# Nanobody mutations at a strand-and-loop site on dihydrodiol dehydrogenase

The site on this Actinomycetes dihydrodiol dehydrogenase poses a mixed chemical problem. Its strands and loops interleave nonpolar side chains with polar ones and with exposed backbone, so a binder has to cover greasy surface without leaving buried polar groups unpaired.

Target sequence (possibly one domain of the enzyme): MKPVGEPITVANEFTEVVVQRVDTRNGSRLLITAPRTGQSISLDALEVEALTWQNPRTLAAMVGNSRAPLLPDEPEGRDDGLA

Starting nanobody (VHH, 126 residues): QVQLVESGGGPVEAGGSLRLSCAASGRGAEDYNLAWFRQAPGKEREFLSVLYWIIDIPSIADSVKGRFTMSRDPAKITVYLQMNGLKPEDTAVYYCAAALALKNVRFTDSRNLDDWGQGTQVTVSS

Predicted complex (target, then binder):
């Protein structure tokens, strides 16, 4: 994969997030990293578009459950990243 | 597959310093984020740090923040763990681990990581 452009920092008094566009052979993605908590996720274009359909209640629920996914992992050996 | 080789372990006196290295190799090695863990005898593996490779930013566990730092040499696809102010309780086998940067992985849980080095022993004497 190849980084495109400069990383973008989005921060407030509580947290800092670094957003980096990367290009892969399957298209562009956003790498979103929260270094203070050690979390990172990559989103493709469909996943980013899905955020534009969310409403303030959904976003508030995600922020209210920080450090954990809104839907918990399944109890069996399901992989978070889905191989 | 990425291959990880740790080095730089050994005996050190309390209060001393040591620098560990983890060299990553194999096809696509530069596409991985690289992390350090340690395992003391009779304990579970403990997350220490991860370097998010593409942005060159480390995240360090609170338990070692201020004493341990992480850096890289991009030409060698190598990460370093600089350990200062070492204590006898830092005695452990130190492991390098990796996950693809595009895989959505929580590095603080060792069960999410499939690529590990063989480990290097660090022994801190009083």
């Amino acid at each position: 994969m190849k980084p495109v452009g400069e990383p973008i920092t989005v921060a407030n008094e509580f947290t800092e997030v670094v957003v980096q566009r990367v290009d892969t052979r399957n298209g562009s993605r956003l790498l979103i990293t929260a270094p203070r908590t050690g979390q990172s996720i990559s989103l493709d274009a469909l996943e980013v578009e899905a955020l534009t359909w969310q409403n303030p209640r959904t976003l508030a629920a995600m922020v209210g459950n920080s450090r954990a996914p809104l839907l918990p992992d399944e109890p069996e050996g399901r992989d978070d990243g889905l191989a | 597959q990425v291959q990880l080789v740790e080095s730089g372990g050994g005996p050190v006196e309390a209060g001393g310093s040591l620098r560990l290295s983890c060299a990553a190799s194999g096809r696509g090695a530069e596409d991985y984020n690289l992390a350090w863990f340690r395992q003391a005898p009779g304990k579970e593996r403990e997350f220490l740090s991860v370097l998010y490779w593409i942005i060159d930013i480390p995240s360090i566990a609170d338990s070692v923040k201020g004493r341990f730092t992480m850096s890289r040499d991009p030409a060698k696809i190598t990460v370093y763990l600089q350990m200062n102010g070492l204590k006898p309780e830092d005695t452990a086998v130190y492991y390098c681990a990796a996950a693809l940067a595009l895989k959505n992985v929580r590095f603080t849980d060792s069960r999410n990581l499939d690529d590990w080095g063989q480990g290097t022993q660090v022994t801190v004497s009083s």

Numbering is sequential along each chain and follows no antibody scheme. All structures here are modeled, and every effect on binding is a prediction drawn from them.

At the start, the binder's CDR1 touches target M1, and CDR2 lies across target V18, Q20, T33 and the stretch from P35 to S40. CDR3 reaches target M1, R29, I41 and S42 and forms salt bridges with target D73 and D79. Each variant carries one binder mutation and is compared with the template, the best design so far. Only a mutation that improves on the template is carried forward.

## Y52R

On this prediction, Y52R would weaken binding. In CDR2, Y52 packs against target T33, G38 and S40 and hydrogen-bonds to the backbone of G38 and Q39. Arginine keeps most of these partners and adds a hydrogen bond to S40, but loses the G38 packing and the Q39 bond. A flexible, charged chain probably covers this uncharged patch less well than a flat ring.

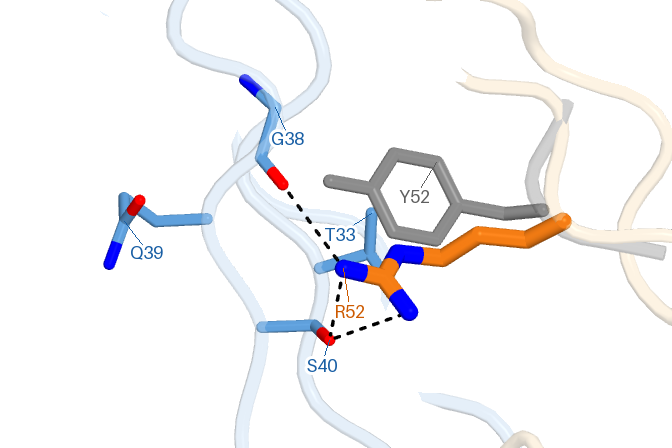
Y52R is shown with the old side chain in gray, the new one in orange, and target T33, G38, Q39 and S40 in blue. Each close-up shows one of several predicted models, with close polar atoms joined by dashes; a bond that most other predictions lack is treated as absent in the text.

## D31S

With D31S, predicted affinity is essentially flat. The CDR1 aspartate hydrogen-bonds to the backbone of target M1, whereas serine simply rests against that residue. Neither the bond nor the charge appears essential, and the template keeps D31.

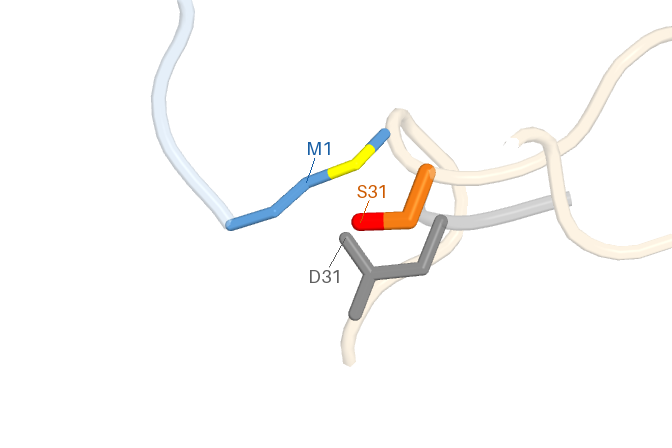
D31S is shown beside target M1.

## L102N

L102N is predicted to make the nanobody a less potent binder. In CDR3, L102 packs against target M1 and R29, and its backbone hydrogen-bonds to S42. The asparagine variant cannot be placed on the target with confidence, so its contacts are unknown. A polar amide plausibly makes a poor substitute for leucine against methionine and the aliphatic stem of arginine.

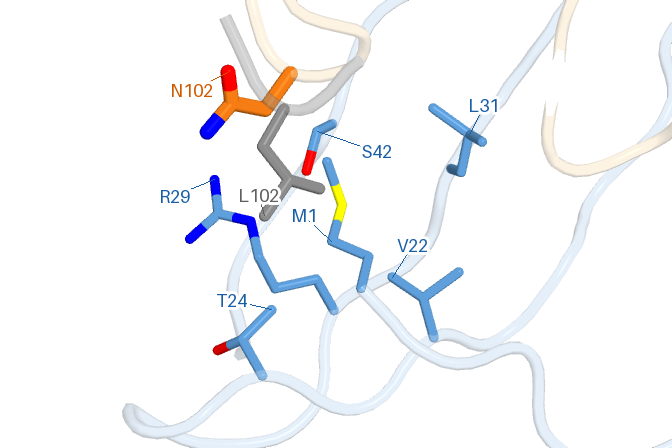
L102N is shown among target M1, V22, T24, R29, L31 and S42.

## A101S

The A101S variant roughly matches the template in computed affinity and is not retained. Alanine and serine at this CDR3 position both only graze target M1 and L31. Nearby contacts reshuffle, but the added hydroxyl finds no evident partner.

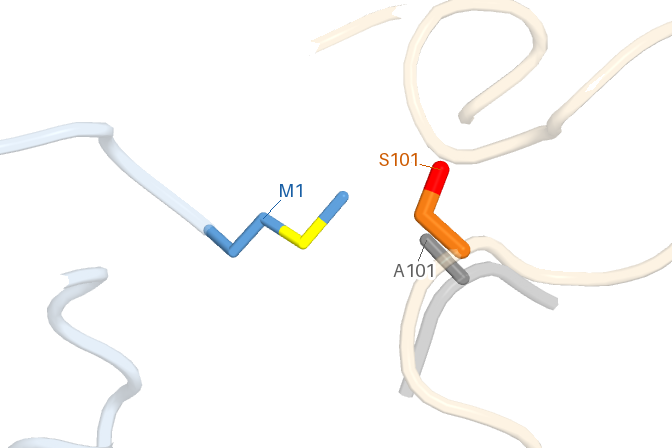
A101S is shown next to target M1.

## I57F

Binding is expected to be weaker with I57F. The CDR2 isoleucine sits against target P35, and phenylalanine leaves the model without a reliable binding mode. Aromatic rings often stack well on proline, but this one may be too bulky or the wrong shape for the space. That explanation remains tentative.

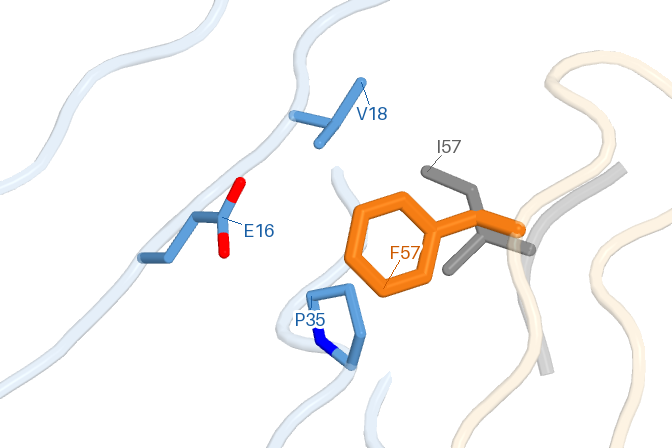
I57F is shown with target E16, V18 and P35.

## Y52F

Predicted affinity goes up with Y52F, which becomes the template. Phenylalanine preserves the packing on target T33, G38 and S40 while giving up the hydrogen bonds to the G38 and Q39 backbone. Together with Y52R, this suggests that the ring is the useful part. The tyrosine hydroxyl may cost more to strip of water than its bonds repay.

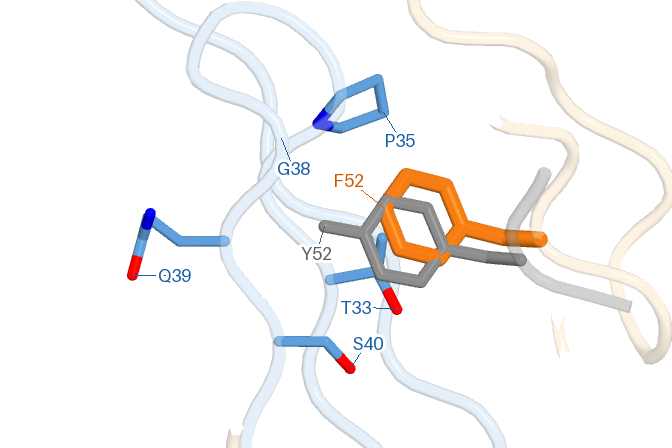
Y52F is shown against target T33, P35, G38, Q39 and S40.

## I55A

I55A renders the binder less potent in the prediction. In CDR2, I55 covers target V18, Q20 and T33 on the face of the strands, while alanine only brushes T33. Binder F52, I54 and I57 pick up contacts with target Q39, L31 and T33, respectively, but these apparently do not make up for the uncovered surface.

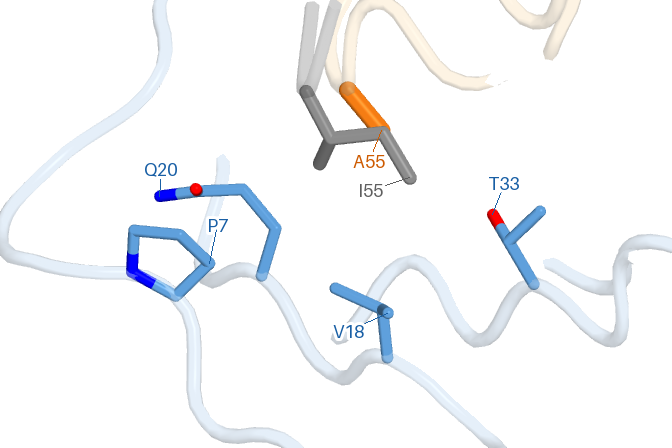
I55A is shown with target P7, V18, Q20 and T33.

## I55T

The I55T variant has lower computed affinity than the template. Threonine is branched like isoleucine but smaller and more polar, and it packs only on target Q20, losing V18 and T33. As with alanine, the likely cause is too little nonpolar bulk to span the patch.

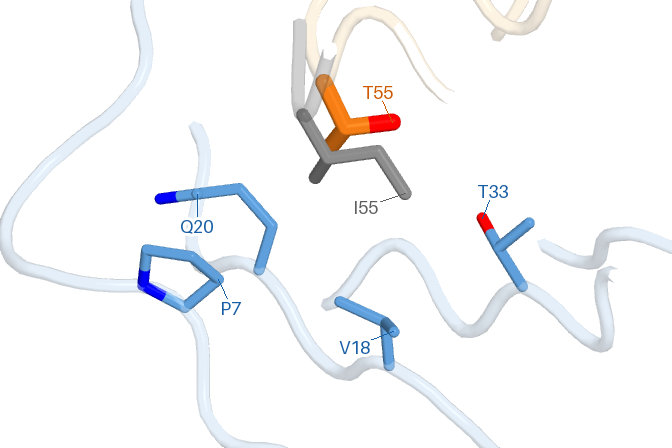
I55T is shown facing target P7, V18, Q20 and T33.

## N104Q

By this prediction, N104Q would make little difference to binding, and asparagine stays. In the current template's model, this CDR3 residue only skims target S40. The longer glutamine reaches target I41 while keeping an amide, and the added packing brings no clear benefit.

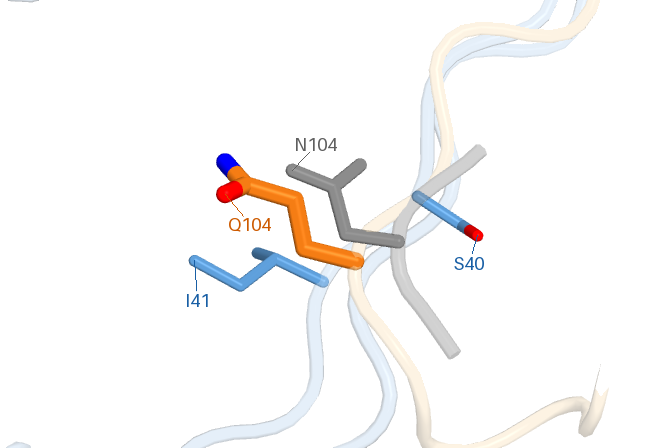
N104Q is shown alongside target S40 and I41.

## S59N

For S59N, expected affinity stays level, so the template is unchanged. The CDR2 serine packs on target P35 and hydrogen-bonds to its backbone. Asparagine keeps that bond, adds one to the R36 backbone and moves its packing to G38. Either small polar residue seems to suit this loop, and extra hydrogen bonding need not yield a net gain.

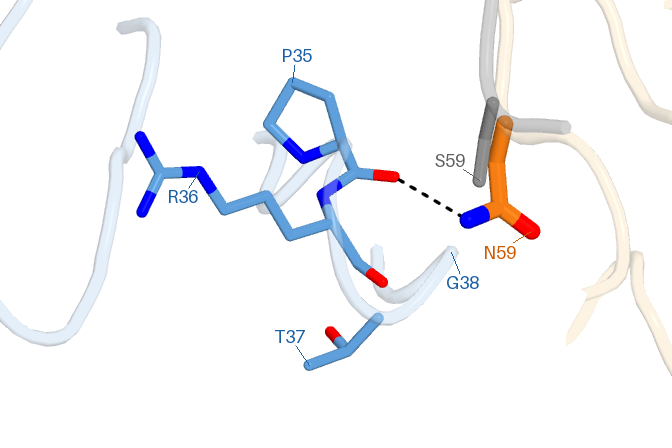
S59N is shown at the target loop of P35, R36, T37 and G38.

## D31E

D31E leaves the binder about as potent as before in the model and is not kept. Glutamate preserves the hydrogen bond to the target M1 backbone and adds packing on that residue, while binder I54 and L102 reach target V22. With serine also tolerated, binder position 31 appears permissive.

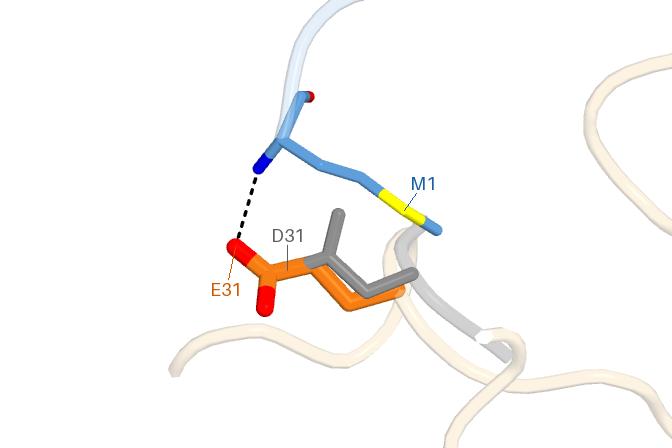
D31E is shown near target M1.

## V105G

The V105G variant exceeds the template in predicted affinity and replaces it. The CDR3 valine makes only marginal contact with target S40, whereas glycine forms a backbone-to-backbone hydrogen bond with it. Removing a branched side chain probably lets the loop approach the strand, or adopt a conformation that valine resists. Binder I54 also gains packing on target V22 and L31, although F52 loses its contact with target S40.

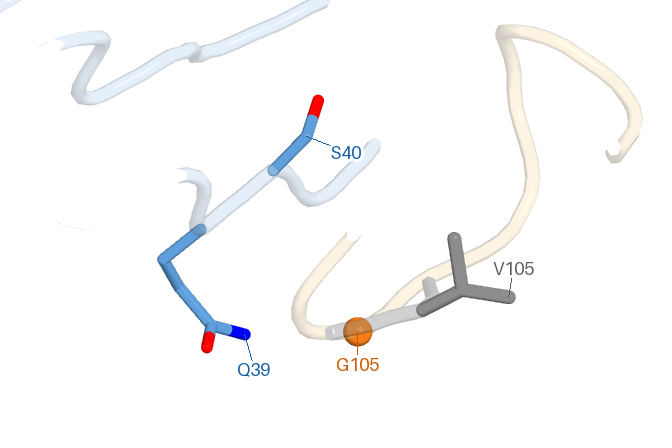
V105G is shown beside target Q39 and S40.

## N104L

On this prediction, N104L would make binding much weaker. In the new template, N104 packs on target I41 and hydrogen-bonds to the S42 backbone. Leucine hardly engages either residue, and the bond between binder G105 and target S40 disappears too. Since glutamine was tolerated in the earlier template, a polar amide seems to help hold CDR3 along this strand, despite the nonpolar I41 nearby.

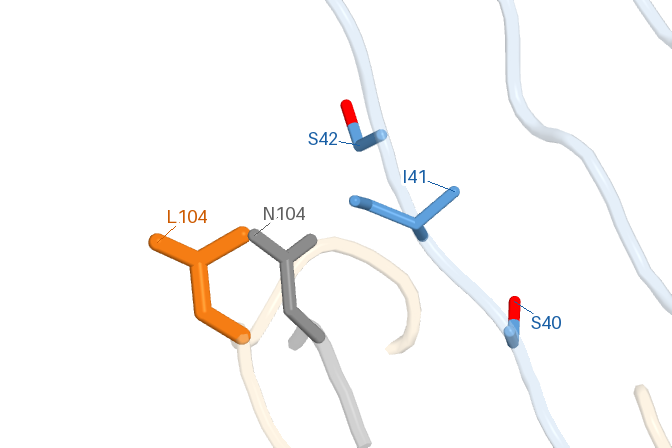
N104L is shown with target S40, I41 and S42.

## R111G

Computed affinity is about flat for R111G, which is not carried forward. Neither arginine nor glycine at this CDR3 position makes a persistent contact with the target, consistent with a side chain that contributes little to the interface.

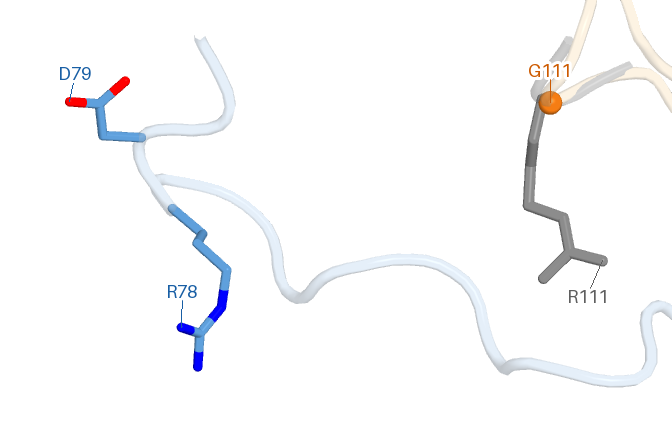
R111G is shown with target R78 and D79.

## R111Q

R111Q is predicted to leave the binder neither more nor less potent, and arginine remains. Glutamine also lacks a stable target contact. Both substitutions remove the positive charge without evident cost.

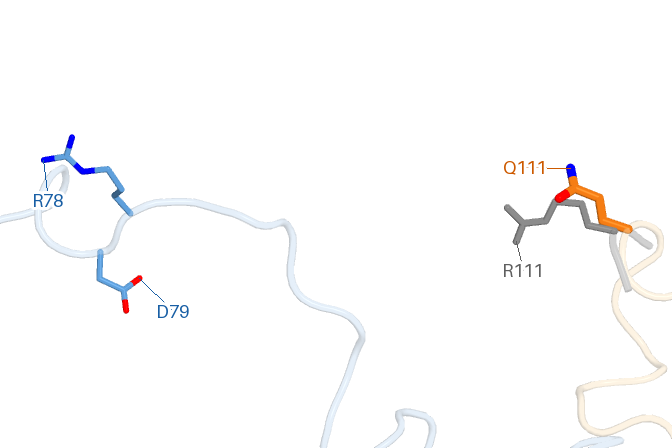
R111Q is shown with target R78 and D79.

## I55W

The I55W variant raises modeled affinity relative to the template and is adopted. Tryptophan retains the packing of isoleucine on target V18, Q20 and T33, extends it to P7 and L31, and hydrogen-bonds to Q20. The indole offers a broad nonpolar face with an NH donor, a good match for a greasy patch that includes a glutamine. Read with alanine and threonine, the result suggests that this position rewards coverage.

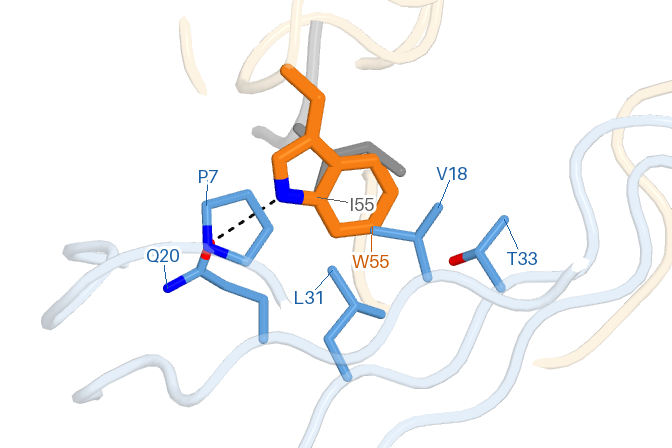
I55W is shown against target P7, V18, Q20, L31 and T33.

## T108S

Binding is expected to weaken with T108S, so threonine stays. Both residues hydrogen-bond from CDR3 to the backbone of target T37, and the serine variant even restores packing between binder F52 and target G38. The contacts do not explain the loss, though the threonine methyl group may help steady the loop.

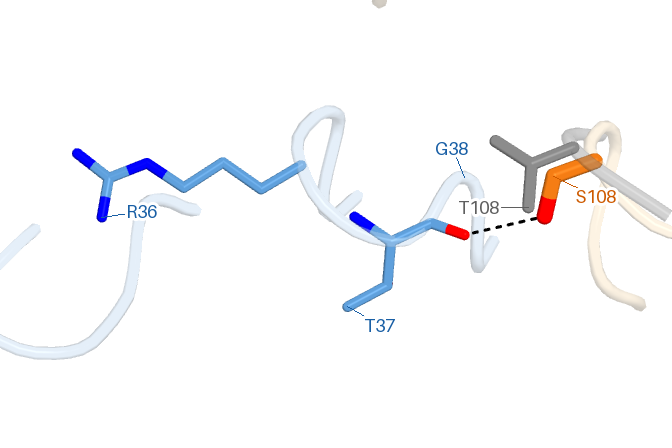
T108S is shown by target R36, T37 and G38.

## Y52F/I55W/V105G

The best design overall combines Y52F/I55W/V105G. It is predicted to bind far better than the starting nanobody, and its interface is modeled with confidence.

Final sequence: QVQLVESGGGPVEAGGSLRLSCAASGRGAEDYNLAWFRQAPGKEREFLSVLFWIWDIPSIADSVKGRFTMSRDPAKITVYLQMNGLKPEDTAVYYCAAALALKNGRFTDSRNLDDWGQGTQVTVSS

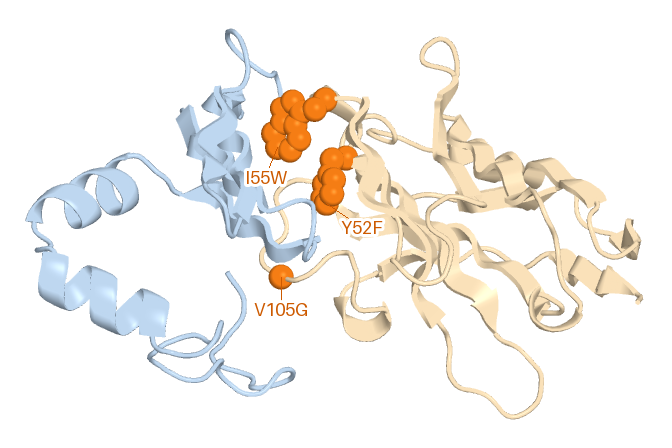
The whole final complex is shown with the target in pale blue, the binder in pale orange, and the side chains that differ from the start as orange spheres.

## What the target wants from a binder

The predictions favor aromatic packing from CDR2. Binder position 55 does best with tryptophan, which spans target P7, V18, Q20, L31 and T33, and position 52 with phenylalanine against target T33 and P35. Aliphatic residues complete the packing, with binder I57 on target P35 and binder L102 on target M1, V22, L31 and S42.

Along target T37 to S42, the predictions favor hydrogen bonds to the backbone. This calls for an amide at binder position 104, glycine at 105 and threonine at 108, with the backbone of binder F107 also pairing with target G38. The starting salt bridges are absent from the final interface. Binder positions 31, 59, 101 and 111 tolerate the substitutions tried, without a predicted gain.

The models argue against arginine at binder position 52, small side chains at 55, serine at 108 and, most strongly, leucine at 104. Phenylalanine at 57 and asparagine at 102 are also disfavored, although the structural reasons are less certain.